The nanobody covered a patch of interleukin-2 from Aotus nigriceps where helices and adjoining loops brought together acidic, basic, aromatic and aliphatic side chains.

Target sequence: APTSSSTKKTQLQLEHLLLDLQMLLNGINNYKNPKLTRMLTFKFYMPKKATELKHLQCLEEELKPLEEVLNLAQSKNFHLRDTRDIISNINVLVLELKGSETTFTCEYDDDTATIIEFLNGWITFCQSIISTLT

Starting nanobody: EVQLVESGGGVVQPGGSLRLSCAASGFRFRLYLMYWYRQAAGIERELIASIDRNGDTEYADSVKGRFTISRDNSENTMYLQMNSLRAEDTGLYYCVKSDSSFWGFLGSGVTEHWGQGTLVTVSS

The two are predicted to dock like this:
């Protein structure tokens, strides 16, 4: 099987996912949002282990609460343009990347994360997997 | 398939206490906002308590200070501790799953799935 072609597709998809996660994080960080303090009170689950593509199931399960928190943050002076579209793109990429072959049940850490920690954690995951492919 | 099974209802004297349980299955319980509703005969269902994935709670004024909602995510179970019960607390108590994760700013959330209910009767 042509693993080089499949590896290049996976790498491209991970780079797109990384970009989308970075756009969300930058939108939160690059503007003083009067609702930022409230956004930080919402708790997100992180997986106990995130070392393989199948662990993206844990990100998929958190996309709905992520969208809910981002929608609460929108205001006249703080605008994450196309947040719904970014979340939709992330969902498509995650579904393609995690695969469909086996039932995997995500095990979550008891310690929860802020939205900033959550996004940074998955950015780090993407960077780590990309480095093993290059 | 989503299943919500309530238990713990019964007959109790005014001033008494009961603890209701809701066993949840068929979905990732810990991810969702959950509710207790009640219905007295002949009236509309009333939202009485909610608990979101963060553990943040809200209560109807009629039960505030007397009822406590809680959840045990490891057991996929939600509870309602009912103290200082009154005759007007008589009714069918429902466990309800929301499609939402957090309680929104704009009021009660969307209800997605309902249990069959457990009957609470407060009588002297």
């Amino acid at each position: 099987a042509p693993t080089s072609s499949s590896t290049k597709k996976t790498q491209l998809q991970l780079e797109h996912l990384l970009l989308d996660l970075q756009m969300l994080l930058n939108g939160i960080n690059n503007y003083k949002n009067p609702k930022l303090t409230r956004m930080l009170t919402f708790k997100f689950y992180m997986p106990k282990k995130a070392t393989e593509l199948k662990h993206l199931q844990c990100l998929e399960e958190e996309l709905k609460p992520l969208e809910e928190v981002l929608n609460l943050a929108q205001s006249k002076n703080f605008h994450l343009r196309d947040t719904r579209d970014i979340i939709s793109n992330i969902n498509v990429l995650v579904l393609e990347l995690k695969g469909s072959e086996t039932t995997f049940t995500c095990e979550y850490d008891d310690d929860t994360a802020t939205i900033i920690e959550f996004l940074n954690g998955w950015i780090t995951f993407c960077q780590s997997i990309i480095s093993t492919l290059t | 398939e989503v299943q919500l099974v309530e238990s713990g209802g019964g007959v109790v004297q005014p001033g008494g206490s009961l603890r209701l349980s809701c066993a949840a299955s068929g979905f990732r319980f810990r991810l969702y906002l959950m509710y207790w509703y009640r219905q007295a005969a002949g009236i509309e269902r009333e939202l009485i308590a909610s608990i979101d994935r963060n553990g943040d709670t809200e209560y109807a004024d009629s039960v505030k200070g007397r009822f406590t909602i809680s959840r045990d995510n490891s057991e996929n179970t939600m509870y309602l501790q009912m103290n200082s019960l009154r005759a007007e607390d008589t009714g069918l108590y429902y466990c309800v799953k929301s499609d939402s994760s957090f309680w929104g700013f704009l009021g009660s959330g969307v209800t997605e799935h309902w249990g069959q209910g457990t009957l609470v009767t407060v009588s002297s």

All structures were predictions, and every outcome was inferred from them rather than measured. Numbering ran sequentially along each chain, with no antibody scheme.

At the start, the binder's CDR1 residue R28 formed a salt bridge with target E61, while R30 and L31 lay against target Y45. In CDR2, R53 paired with target E62 and N54 hydrogen-bonded to the backbone of target K43. In CDR3, F102 sat among target F42, P65, E68 and V69. Each trial was built on and compared with the best design so far, called the baseline.

Trial 1 made S101→A in CDR3, which was predicted to be advantageous. Alanine kept serine's packing against target P65 and its backbone hydrogen bond to target E68, so neither needed the hydroxyl. Binder D99 lost its salt bridge to target K64, and the contacts did not explain the gain. A101 entered the baseline.

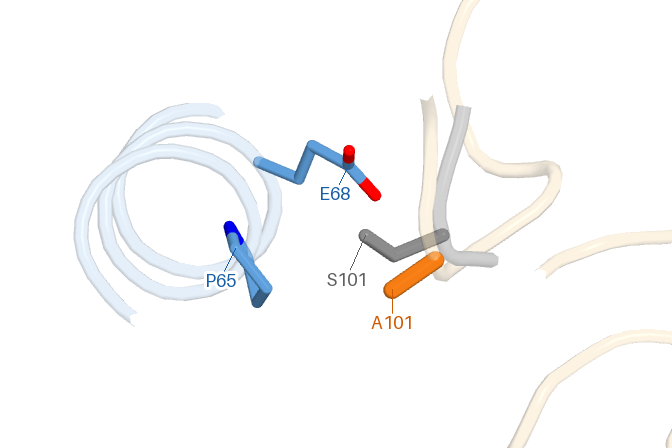
S101→A beside target P65 and E68, with the old side chain gray, the new one orange and target residues blue. Only one of the repeated predictions is pictured each time, with dashes for its possible hydrogen bonds; the discussion ignores those that don't recur across predictions.

Trial 2 combined R28→Y and R30→V in CDR1 with S100→D in CDR3, and was predicted to bind far more weakly. No reliable pose emerged. The mutations removed the arginines that met target E61 and Y45 and added an acid near target E68, any of which could have contributed.

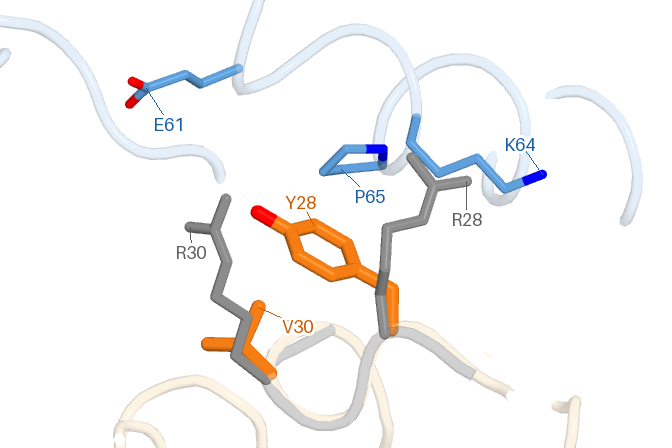
R28→Y and R30→V with target E61, K64 and P65, the old binder overlaid on the new pose.

In trial 3, N54→F in CDR2 was predicted to be severely damaging. The baseline asparagine hydrogen-bonded to the backbone of target T41 and K43 and rested against F42. A phenyl ring cannot make those bonds, which may be why the mutant could not be placed with confidence.

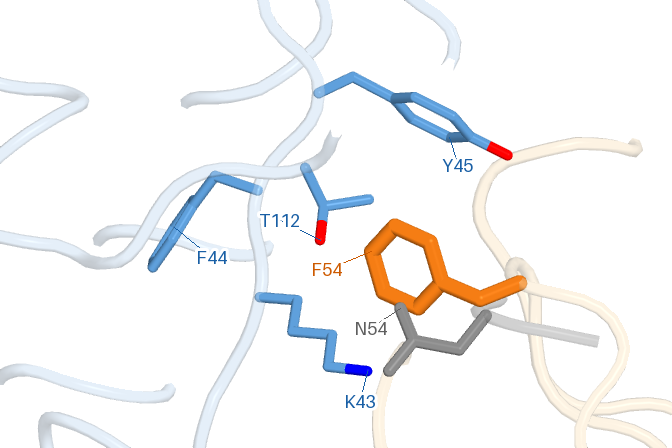
N54→F with target K43, F44 and Y45, the old binder overlaid on the new pose.

Trial 4 tested R28→L, and much weaker binding was predicted. Leucine still touched target E61, but lacked arginine's salt bridge to it and hydrogen bond to the backbone of target C106. The pose shifted: binder R30 and L31 left target Y45, and R30 paired with target E61 and E62. These new salt bridges apparently could not replace the original arrangement.

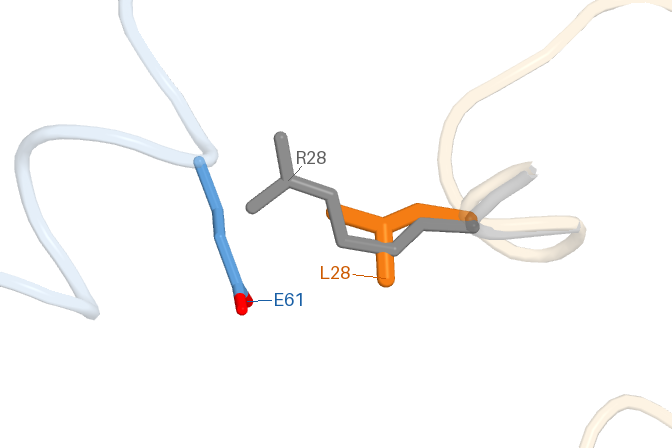
R28→L with target E61, the old binder overlaid on the new pose.

R53→Y in CDR2, trial 5, was predicted to be tolerated. Tyrosine kept the packing against target Y45 and P65 and offered E62 a hydrogen bond in place of a salt bridge. The binder moved, losing its CDR1 contacts with target Y45 but gaining salt bridges to target E60 and E61. Gains and losses seemed to balance, and the baseline kept R53.

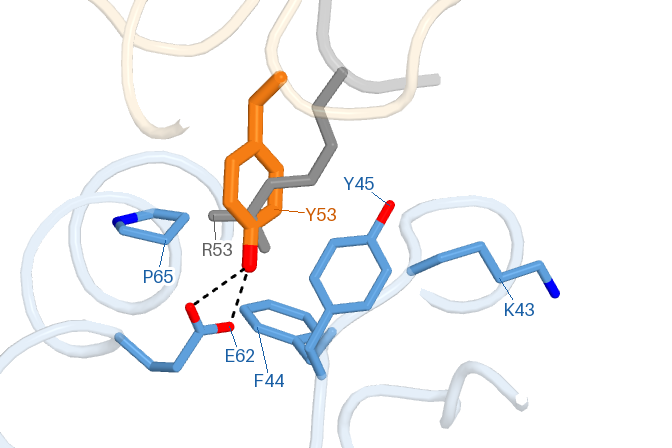
R53→Y among target K43, Y45, E62 and P65.

Trial 6 introduced S100→K in CDR3 and left predicted binding about the same. Serine had only grazed target K64 and E68, whereas lysine lay against E68. Binder D99 regained its salt bridge to target K64, and binder W103 reached target F42. The added contacts brought no evident benefit, and the mutation was not kept.

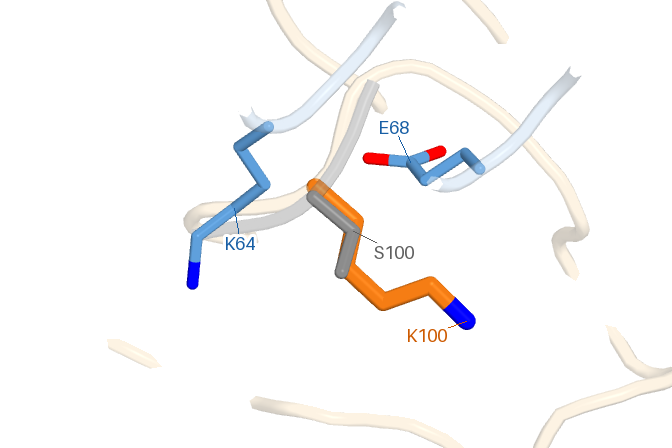
S100→K beside target K64 and E68.

Trial 7, A101→H, was predicted to be damaging, though with some doubt. Histidine retained alanine's contacts, packed against target K64 and E68, and added a hydrogen bond to E68, while binder R53 lost its packing against target K43. The larger polar ring may have been costly to accommodate, but the contacts gave no clear answer. A101 stayed.

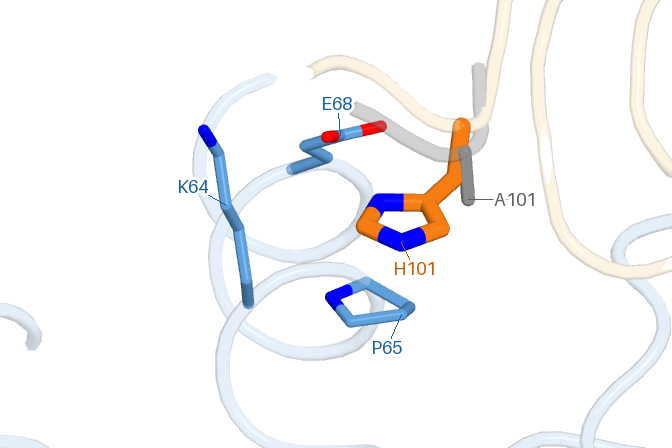
A101→H beside target K64, P65 and E68.

With R53→W in trial 8, the nanobody was predicted to bind far more weakly. Its placement became uncertain. Since tyrosine had been tolerated, neither lost charge nor an aromatic ring alone explained this. Tryptophan was perhaps too broad for the space by target Y45 and P65, or unable to hydrogen-bond to E62.

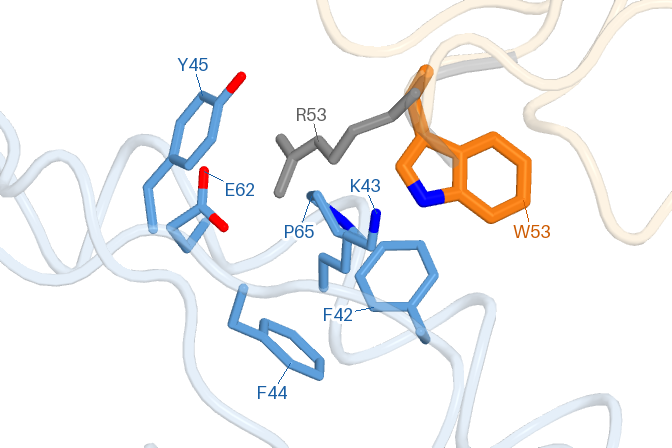
R53→W among target K43, Y45, E62 and P65.

Trial 9 changed all three CDRs through R30→Y, R53→W and A101→I, a set predicted to be highly damaging. There was no dependable pose to inspect. R53→W could have sufficed, given its effect alone, so little could be learned about the other two mutations.

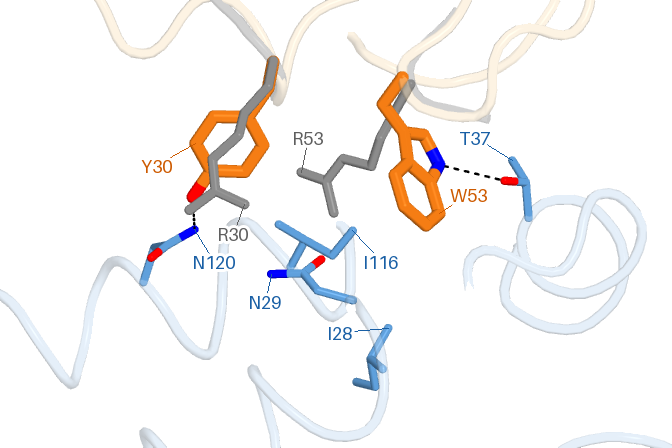
R53→W and R30→Y with target I28, N29, T37, I116 and N120, the old binder overlaid on the new pose.

Trial 10 joined L31→R in CDR1 with W103→L and F105→Y in CDR3, and tighter binding was predicted. Arginine kept leucine's contact with target Y45 and extended to target Y108. Binder W103 had lacked a steady partner and F105 had lain against target E68 and N71, while both replacements merely brushed target L72. The longer reach at position 31 was a plausible source of the gain, but it was not isolated. All three mutations joined the baseline.

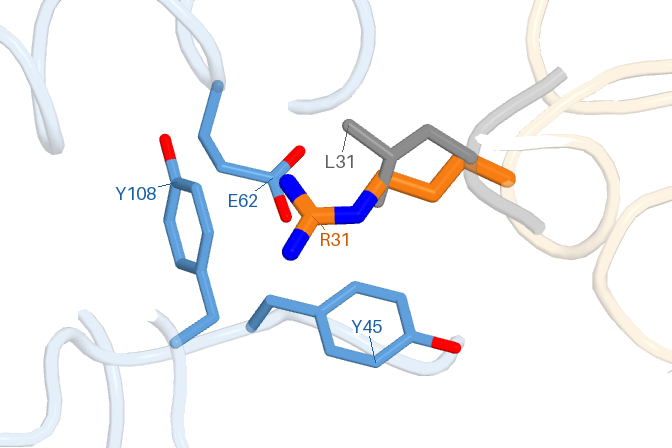
L31→R beside target Y45, E62 and Y108.

In trial 11, G104→E in CDR3 was predicted to be slightly damaging. Where glycine had skimmed target L72, glutamate formed a salt bridge with target R38. That bridge may not have repaid the cost of stripping water from the charges, and glycine was retained.

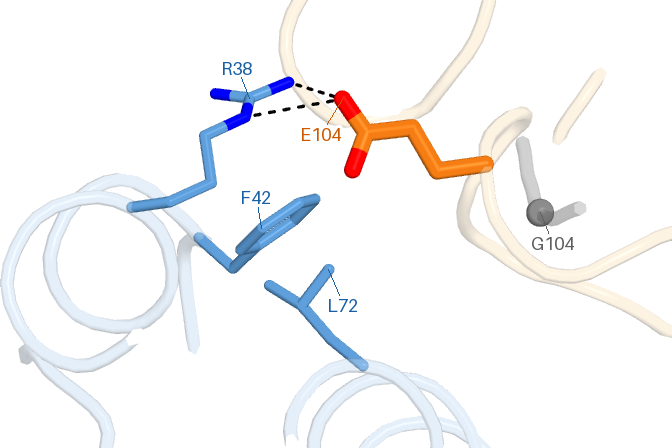
G104→E near target R38, F42 and L72.

Trial 12 made N54→A, and predicted binding fell sharply. Alanine still rested against target F42 but lost the hydrogen bonds to the backbone of T41 and K43, and several contacts elsewhere rearranged. With both a small and a large nonpolar replacement faring badly, the likely requirement was asparagine's hydrogen-bonding amide.

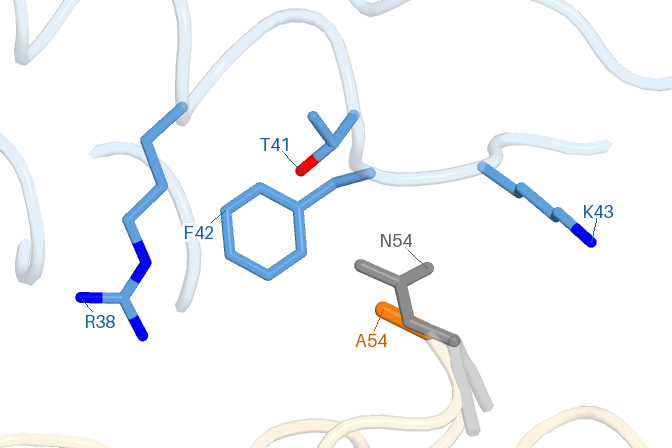
N54→A beside target T41, F42 and K43.

R31→K, trial 13, was predicted to bind slightly more tightly. Lysine stayed against target Y45 and Y108, and added salt bridges to E61 and E62 and a hydrogen bond to Y108. Binder R30 also gained a hydrogen bond to the backbone of target Y108. The compact ammonium group may have fitted this acidic site better than arginine's broad tip. K31 was carried forward.

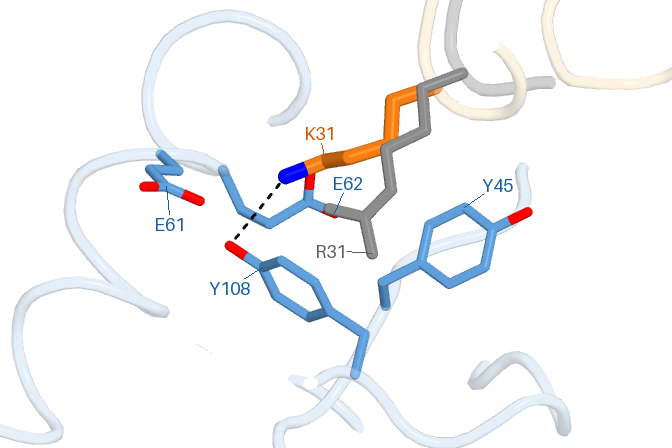
R31→K among target Y45, E61, E62 and Y108.

Trial 14 combined R53→M and N54→K in CDR2 with D99→Y in CDR3, and was predicted to be very damaging. The binder had no trustworthy placement. Losing the salt bridge to target E62 and the amide that bonded to the target backbone offered a likely explanation, although replacing D99, which had leaned on target K64, could also have mattered.

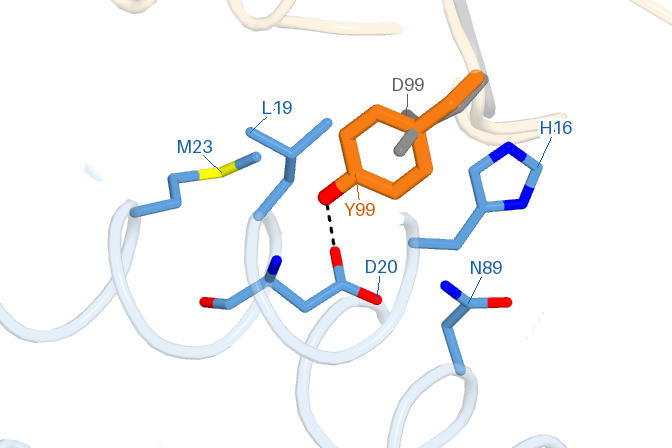
D99→Y with target H16, L19, D20, M23 and N89, the old binder overlaid on the new pose.

For trial 15, with R28→T, N54→F and Y105→F, far weaker binding was predicted. The pose was again unresolved. N54→F had already been damaging alone, and threonine could not reproduce the salt bridge from binder R28 to target E61. Any effect of Y105→F was obscured.

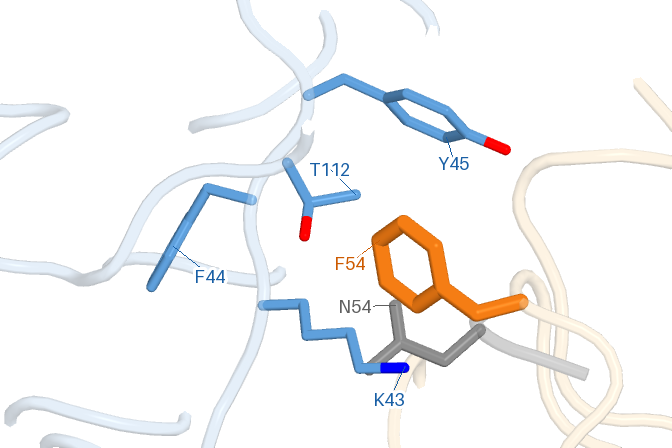
N54→F with target K43, F44 and Y45, the old binder overlaid on the new pose.

Trial 16, G104→V, was predicted to be tolerated. Valine reached target F42 and binder L106 met target S75, while binder R30 lost its hydrogen bond to target Y108. The position thus appeared to have room for a side chain, but with no net gain the baseline kept G104.

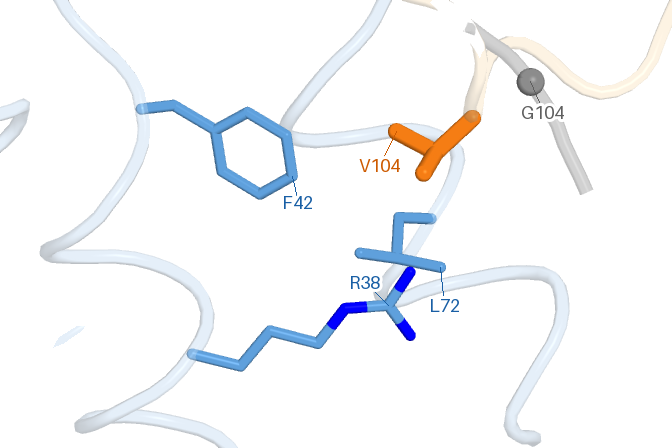
G104→V near target R38, F42 and L72.

Trial 17 altered CDR3 with S100→G, G104→E and Y105→F, and was predicted to bind much more weakly. E104 again paired with target R38, and F105 packed among target F42, E68, V69 and L72. G100, like serine, hardly met the target. However, binder A101 lost its packing against target P65, as did binder K31 against target Y108. The remodelled loop may have disturbed more valuable contacts, though no single mutation could be blamed for so large a drop.

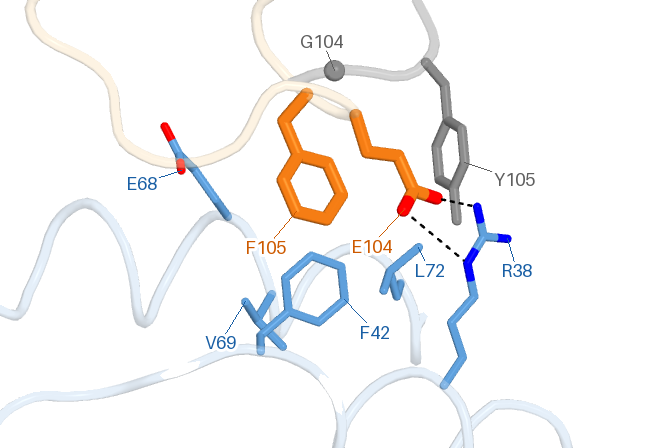
Y105→F and G104→E with target R38, F42, E68, V69 and L72, the old binder overlaid on the new pose.

The best design overall came from trial 13 and carried L31→K, S101→A, W103→L and F105→Y relative to the start. It was predicted to bind far more tightly than the starting nanobody, with a confidently modelled interface.

Final nanobody: EVQLVESGGGVVQPGGSLRLSCAASGFRFRKYLMYWYRQAAGIERELIASIDRNGDTEYADSVKGRFTISRDNSENTMYLQMNSLRAEDTGLYYCVKSDSAFLGYLGSGVTEHWGQGTLVTVSS

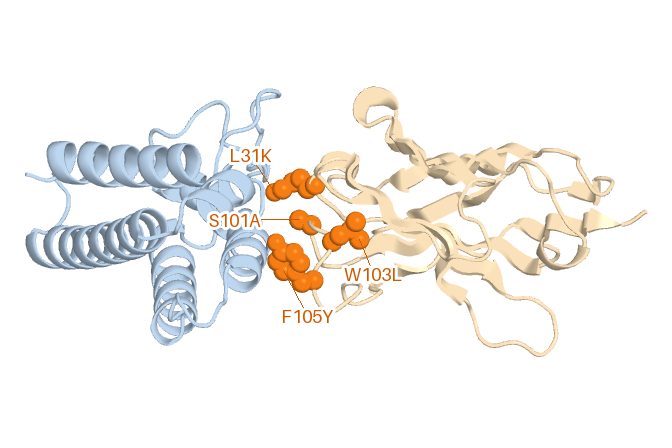
The final complex, with the target pale blue, the binder pale orange and side chains that differ from the start as orange spheres.

The predictions favored long, positively charged binder side chains facing target E61 and E62 and the neighboring Y45 and Y108: arginine at 28 and 53, and lysine slightly ahead of arginine at 31. Tyrosine could stand in at 53. They also favored asparagine at 54, bonded to the backbone of target T41 and K43, and a small alanine at 101 against target P65. Binder R30, paired with target D110, and F102, set among target F42, P65 and V69, also carried the modelled interface, although R30 was never changed alone and F102 never at all.

The changes to avoid were leucine at binder position 28, tryptophan at 53, nonpolar residues at 54 and probably histidine at 101. Extra contacts from positions 100 and 104 brought no predicted benefit.